A surface made of β-strands, with helices and loops around them, poses a mixed chemical problem. Its backbone groups need hydrogen-bond partners, its nonpolar side chains need shelter from water, and its charges are costly to bury unpaired. Such was the site on this target, a bacterial AAA domain-containing protein. Every structure and binding outcome described here came from computation, and none was measured.

Target sequence: MAVGGKTVEEIRENKLEFQQGVLKMQIEQEADLDPKETVFLDRAIPDALAYYRFLGLQPDDLINDALTKVDYKKVFILERLPFIKDYARTENESEQLHIHSLIIEVYESLSLPVVHVPVLPPEERVQFILNNL

The starting minibinder, 71 residues long: RRLPPTPRPPALAGDGRAVIVIVSDDPERSFAAFIEPFRRIFRVVDARVEVVNGRRRTVLEDADGYRYVFR

Co-folded model of the target and the binder:
């Protein structure tokens, strides 16, 4: 079936190429971190595997090799608030929740030092993270 | 009245590079909400936003010259 003049297979290949490009940039950025700095990342290489899964892409050598090389001191998973209501977005919100669930599954499936962070006021949350480094 | 500075945690004090991942359901908002309390808790003497290779990062520096990078 064609969508916008492209076959389903062409659309899937474009998604893969885009995700591989994003992943390559993330790999380069993490390899280029200054050894004299403490770096907090809001996105990291394992996130890419979650996006592969979300888009129905099979893991390839690029993501599999990258995952063997990650070296994080800690991964903090912030507990989301039980309910957030907004005026406009149900489908986009649903996709964001799905991607977030996949990201958690990926981080927990790897041998990474994961710590779950409870819902806390902002200063207490930072202190919790610092106390669990 | 300002809160007294919190001492730098020992885990950050001299281990060389430390990469810490923060996973949240809304990374842009959660990250911004994390950085501001971090500034208030530590004795940060310099805070800046840098653009490196087209990417923004926030850099906080404490009185001992130790850098905390958020990207």
């Amino acid at each position: 079936m064609a969508v916008g003049g492209k076959t389903v297979e062409e659309i899937r290949e474009n998604k893969l190429e885009f995700q591989q490009g994003v992943l390559k940039m993330q790999i380069e950025q993490e390899a280029d971190l200054d050894p004299k700095e403490t770096v907090f990342l809001d996105r990291a290489i394992p996130d890419a595997l979650a996006y592969y899964r979300f888009l129905g892409l099979q893991p390839d050598d690029l993501i599999n090799d990258a995952l063997t090389k990650v070296d994080y001191k800690k991964v903090f998973i912030l507990e989301r608030l039980p309910f957030i209501k907004d005026y406009a977005r149900t489908e986009n919100e649903s996709e964001q929740l799905h991607i977030h669930s996949l990201i958690i599954e990926v981080y927990e499936s790897l041998s990474l030092p994961v710590v779950h962070v409870p819902v806390l006021p902002p200063e207490e949350r930072v202190q919790f993270i610092l106390n669990n480094l | 009245r300002r809160l007294p500075p919190t001492p730098r945690p020992p885990a950050l004090a001299g281990d060389g590079r430390a990469v810490i991942v923060i996973v949240s359901d809304d990374p842009e908002r959660s990250f911004a909400a994390f950085i501001e309390p971090f500034r208030r808790i530590f004795r940060v003497v310099d805070a800046r936003v840098e653009v490196v290779n087209g990417r923004r990062r926030t850099v906080l520096e404490d009185a001992d010259g130790y850098r905390y990078v958020f990207r």

In the starting model, binder strands 1 and 4 formed backbone hydrogen bonds with the target's strands, while binder helix 1 lay against the target's F40 and the helix carrying its E123, V126 and L130. Each round mutated the template, meaning the best design so far, and was judged against it.

## Round 1: A11R

Our calculations indicated that A11R was neutral toward complex formation. This binder loop alanine had only grazed the target's K73 and L133, and arginine found no lasting partner. Nearby, binder P10 reached target L133, while binder L12 lost its contacts with target T38 and L133. The loop seemed able to rearrange at little cost, and the template was unchanged.

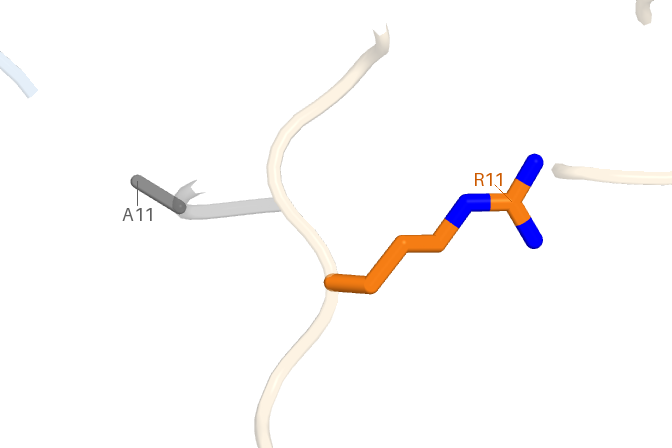
A11R, with the old binder laid onto the new pose and the old side chain in gray and the new in orange; target residues, blue in these close-ups, are too distant to be drawn here. The close-ups each come from a single predicted structure, whose polar contacts are dashed; the text follows the consensus of the predictions, so the two can differ.

## Round 2: A11G

Placed in the template, A11G left predicted binding about where it was. Glycine still brushed target K73 but no longer L133. Since neither enlarging nor removing the side chain mattered much, position 11 probably contributed little. Alanine stayed.

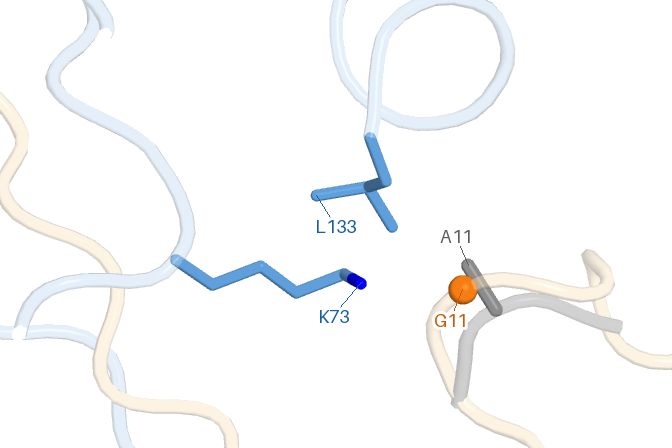
A11G beside the target's K73 and L133.

## Round 3: F38Q

As far as predicted binding went, F38Q was highly detrimental. From binder helix 1, F38 had rested against the target's F40, whereas glutamine touched target V126 instead. The likely cost was the loss of an aromatic pairing, together with a polar amide placed in nonpolar surroundings. Phenylalanine was retained.

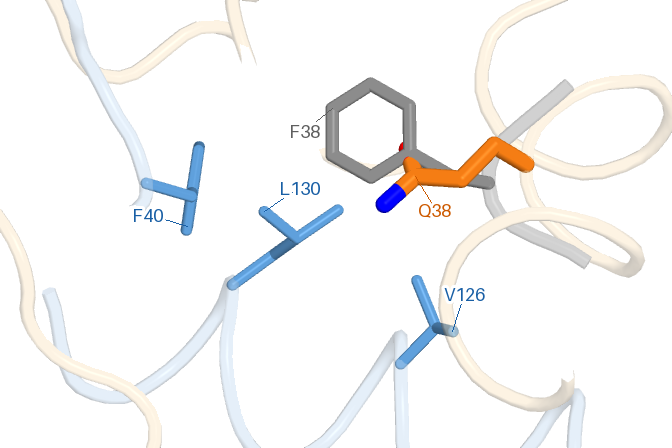
F38Q with the target's F40, V126 and L130.

## Round 4: A18I/I22L

The calculations indicated that A18I/I22L, both in binder strand 1, favored complex formation. A18 had offered only a backbone hydrogen bond to target V39. Isoleucine kept it, added one to target E37, and laid its side chain against target T38 and K73. At position 22, leucine preserved the contacts with target F40 and F76 and the backbone bond to L41, but gave up L78.

Isoleucine suits β-strands and covers more surface than alanine, which may have helped, though neither mutation was tested alone. The double mutant became the template.

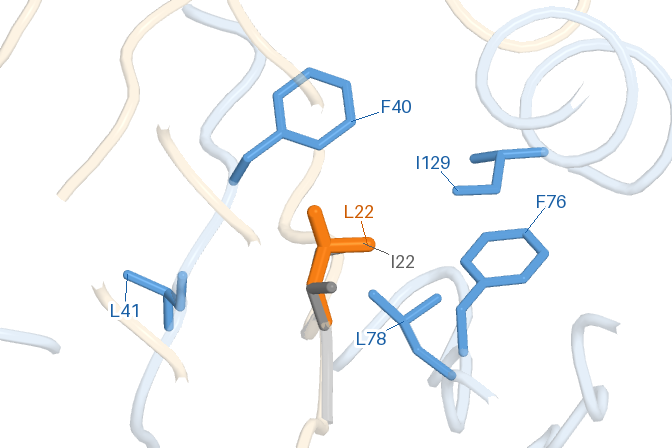
I22L among the target's F40, L41, F76, L78 and I129.

## Round 5: L12F/P27M

Introducing L12F/P27M shifted predicted binding very unfavorably. In the binder loop, L12 had touched target T38 and L133, and phenylalanine exchanged T38 for target F40. In helix 1, P27 had sat against target D42, while methionine made no stable contact.

The binder also moved on the target. Its G16 and R17 formed new backbone bonds, but I18 lost its bond to target E37 and V19 its bond to target K73. Either mutation could have disturbed the strand pairing, and both were discarded.

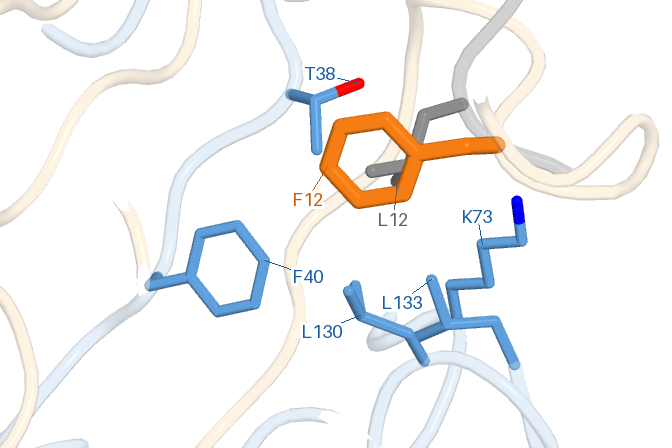
L12F with the target's T38, F40, K73, L130 and L133.

## Round 6: R40K

For predicted binding, R40K was essentially neutral. Binder R40, in helix 1, had both leaned on target E123 and formed a salt bridge with it. Lysine kept only the bridge, and binder I18 lost its backbone bond to target E37. Preserving the positive charge appeared sufficient in this template, but it brought no clear gain, so arginine remained.

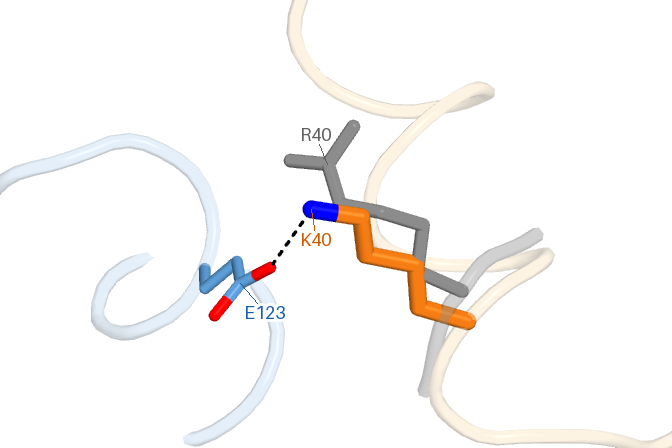
R40K next to the target's E123.

## Round 7: R71Q

According to the calculations, R71Q favored complex formation. At the end of binder strand 4, arginine had hydrogen-bonded to target Q29 and touched Q29 and L41. Glutamine let go of Q29 and lay against target V39 and L41, keeping the backbone bonds to target F40 and D42. Elsewhere, binder R55 gained a salt bridge with target D42, and I18 lost its bond to target E37.

A shorter, uncharged side chain may have sat more comfortably beside the nonpolar V39 and L41. R71Q joined the template.

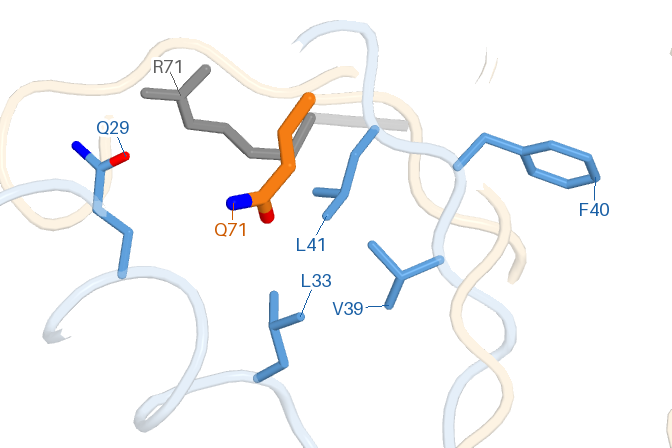
R71Q with the target's Q29, L33, V39, F40 and L41.

## Round 8: F42M

Added to the template, F42M shifted predicted binding favorably. Both side chains at this helix 1 position touched target L130, but with methionine present, binder F38 also reached target V126. A flexible nonpolar chain may have let the helix settle better than a rigid ring did. F42M was carried forward.

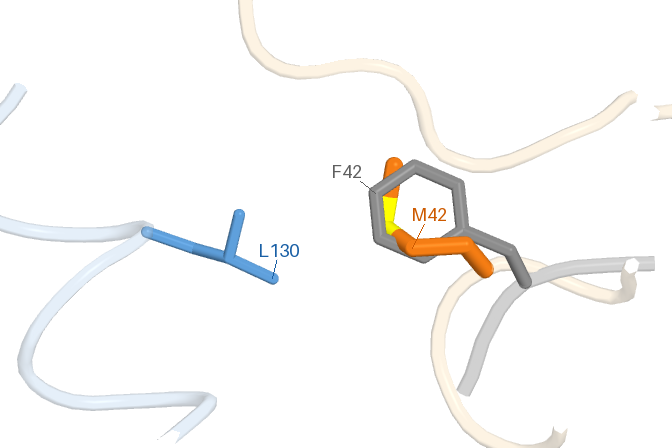
F42M against the target's L130.

## Round 9: R40Y

In terms of predicted binding, R40Y was detrimental. Tyrosine touched target E123 and hydrogen-bonded to it, but could not reproduce arginine's salt bridge. The binder settled differently: its G16 gained backbone bonds to target E37 and V39, while R17 left target P35 and I18 left target T38. A neutral hydroxyl was probably a poor substitute for arginine opposite a carboxylate, and the mutation was dropped.

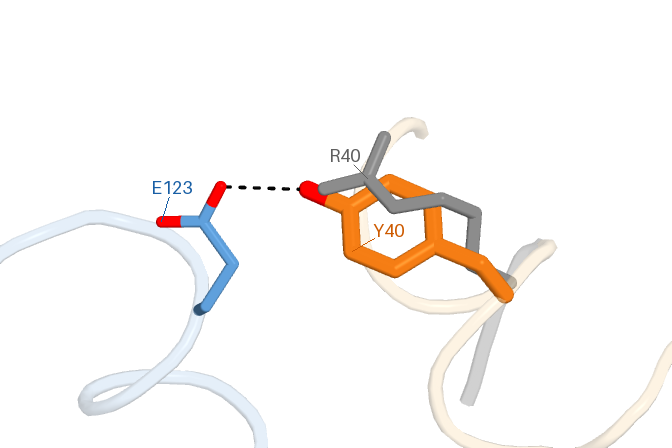
R40Y beside the target's E123.

## Round 10: P37A

Our calculations indicated that P37A disfavored complex formation. In binder helix 1, the proline ring had met target P122, E123 and V126, and alanine fell short of V126. The binder again changed position, with R17 trading target P35 for Y72 and K73. Proline may have mattered both as a nonpolar surface and as a constraint on the shape of the helix, and it was kept.

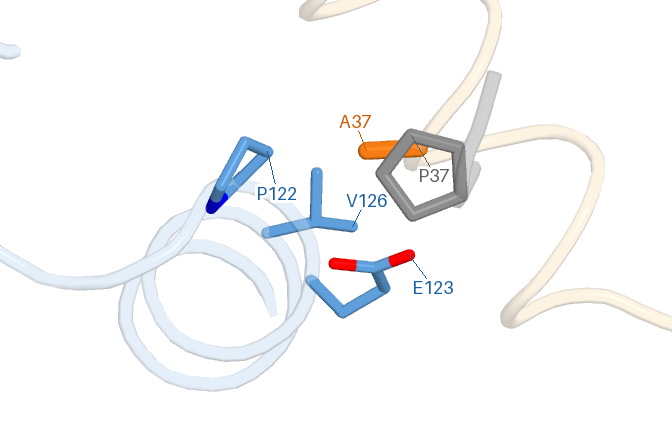
P37A with the target's P122, E123 and V126.

## Round 11: R40K

Placed in a template that now carried R71Q and F42M, R40K shifted predicted binding very unfavorably. Lysine still formed the salt bridge with target E123, and binder P9 even gained a contact with target L133, so the contacts did not explain the decline. The contrast with round 6 suggested that tolerance for a conservative substitution can depend on the rest of the sequence. Arginine stayed.

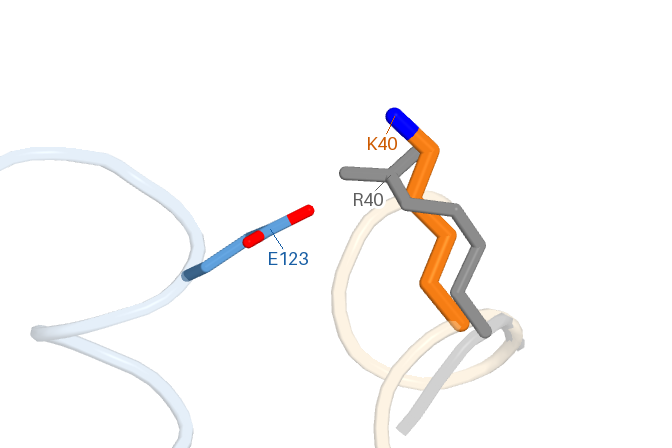
R40K facing the target's E123.

## Round 12: I41Y

As far as binding in the model went, I41Y was highly detrimental. Isoleucine, in binder helix 1, had fitted against target E123 and V126. Tyrosine kept V126 but left E123 for target Q127 and L130. Binder F38 gained target L130, yet contacts farther away disappeared: binder L12 with target T38, P27 with target D42, and the S24 hydrogen bond with target H100. The larger ring may have strained the overall fit, and it was not adopted.

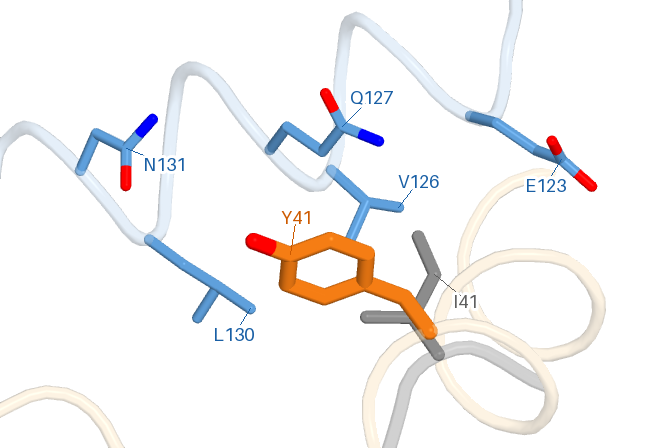
I41Y with the target's E123, V126, Q127, L130 and N131.

## Round 13: L22F/R67Q

The calculations indicated that L22F/R67Q strongly disfavored complex formation. In binder strand 1, phenylalanine touched target L78 but lost leucine's contacts with target F40 and F76 and its backbone bond to L41. In strand 4, R67 had formed salt bridges with target D34 and E37 and a backbone bond with T38, whereas glutamine merely skimmed T38.

The binder moved as well. Crowding at position 22 and the lost charge at 67 were both plausible causes, and this round could not separate them. Neither mutation was kept.

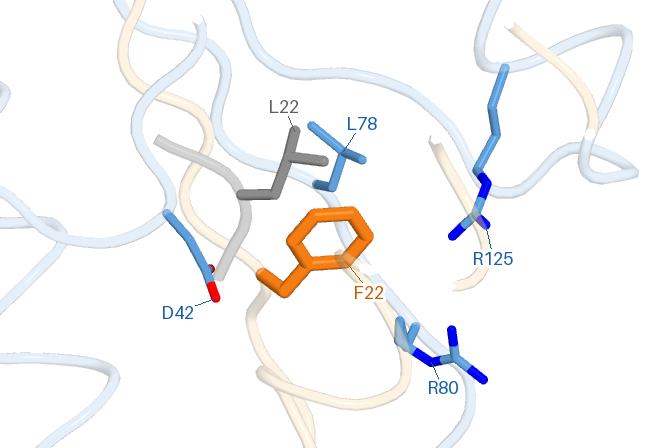
L22F, with the old binder laid onto the new pose, near the target's D42, L78, R80 and R125.

## Round 14: L22K

Introducing L22K shifted predicted binding unfavorably. Lysine formed a salt bridge with target D42, but abandoned target F40 and F76 and the backbone bond to L41, and the binder was displaced. The new ion pair apparently did not repay those losses. Of the residues tried here, only isoleucine and leucine held these contacts, suggesting a space suited to a medium aliphatic side chain. Leucine remained.

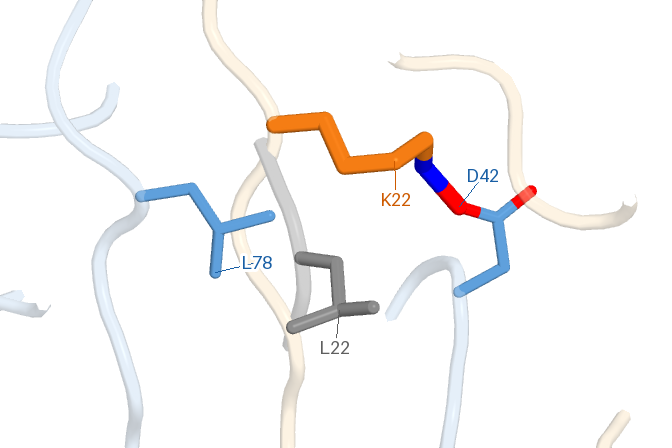
L22K with the target's D42 and L78.

## Round 15: Y68I

For predicted binding, Y68I was highly detrimental. In binder strand 4, tyrosine had lain against target T38, while isoleucine touched target F40 instead, and binder F38 gained target L130. These modest changes did not account for so large an effect. The ring may also have supported the binder's own fold, and it was retained.

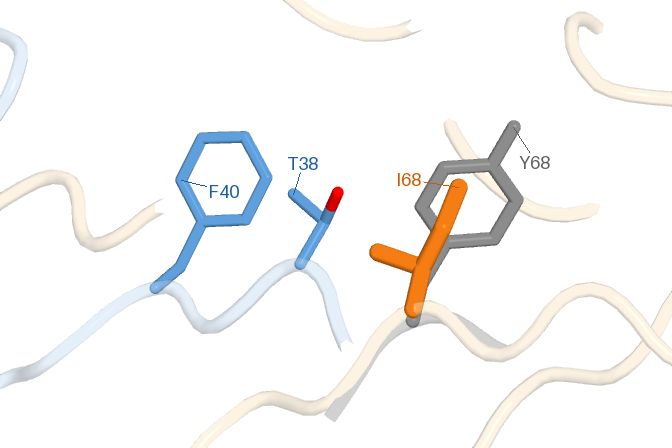
Y68I with the target's T38 and F40.

## Round 16: D25S/Y66W

Our calculations indicated that D25S/Y66W strongly disfavored complex formation. In the loop after binder strand 1, D25 had formed a salt bridge with target R80 and touched H100, and serine kept only H100. In strand 4, Y66 had lain against target E37 and T38 and hydrogen-bonded to T38, while tryptophan found no consistent partner. Binder V19 also lost target L33, and S24 its bond to target H100.

Each mutation removed a specific polar interaction, so the loss could not be assigned to either alone. The template was unchanged.

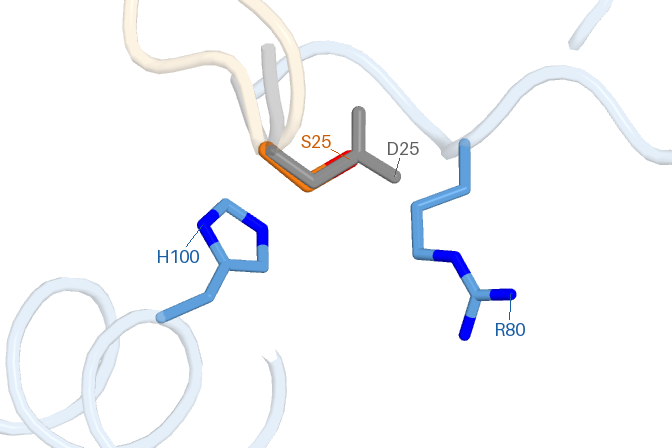
D25S beside the target's R80 and H100.

## What the target wanted

The best design was the template from round 8, carrying A18I/I22L/F42M/R71Q. It was predicted to bind far better than the starting design, with a confidently modelled interface.

Final sequence: RRLPPTPRPPALAGDGRIVIVLVSDDPERSFAAFIEPFRRIMRVVDARVEVVNGRRRTVLEDADGYRYVFQ

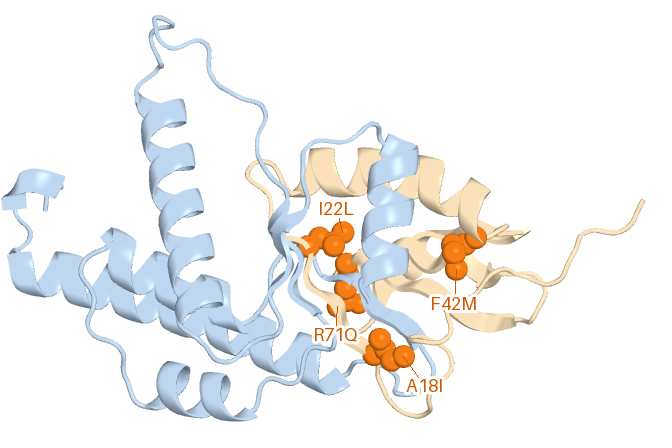
The whole final complex, with the target in pale blue, the binder in pale orange and the side chains that differ from the start as orange spheres.

The predictions favored an interface built on backbone pairing, through binder residues 18 to 23 and through 67, 69 and 71. Strand 1 did best with branched aliphatic side chains, including I18 against target T38 and K73, and L22 against target F40 and F76. On strand 4, uncharged Q71 suited the target's V39 and L41, and Y68 was preferred to isoleucine.

In binder helix 1, the models favored nonpolar residues of the right size: P37 and I41 against the target helix around V126, aromatic F38 on target F40, and flexible M42 on target L130. Binder R40 was the most dependable partner for target E123. The best design also paired binder D25 with target R80, R67 with target D34 and E37, and Y66 with target T38, although these binder residues were changed only in double mutants.

The predictions argued against glutamine at binder position 38, lysine at 22, a bulky ring at 41, alanine at 37 and replacing the arginine at 40. Loop position 11 tolerated both substitutions tried, without any clear predicted gain.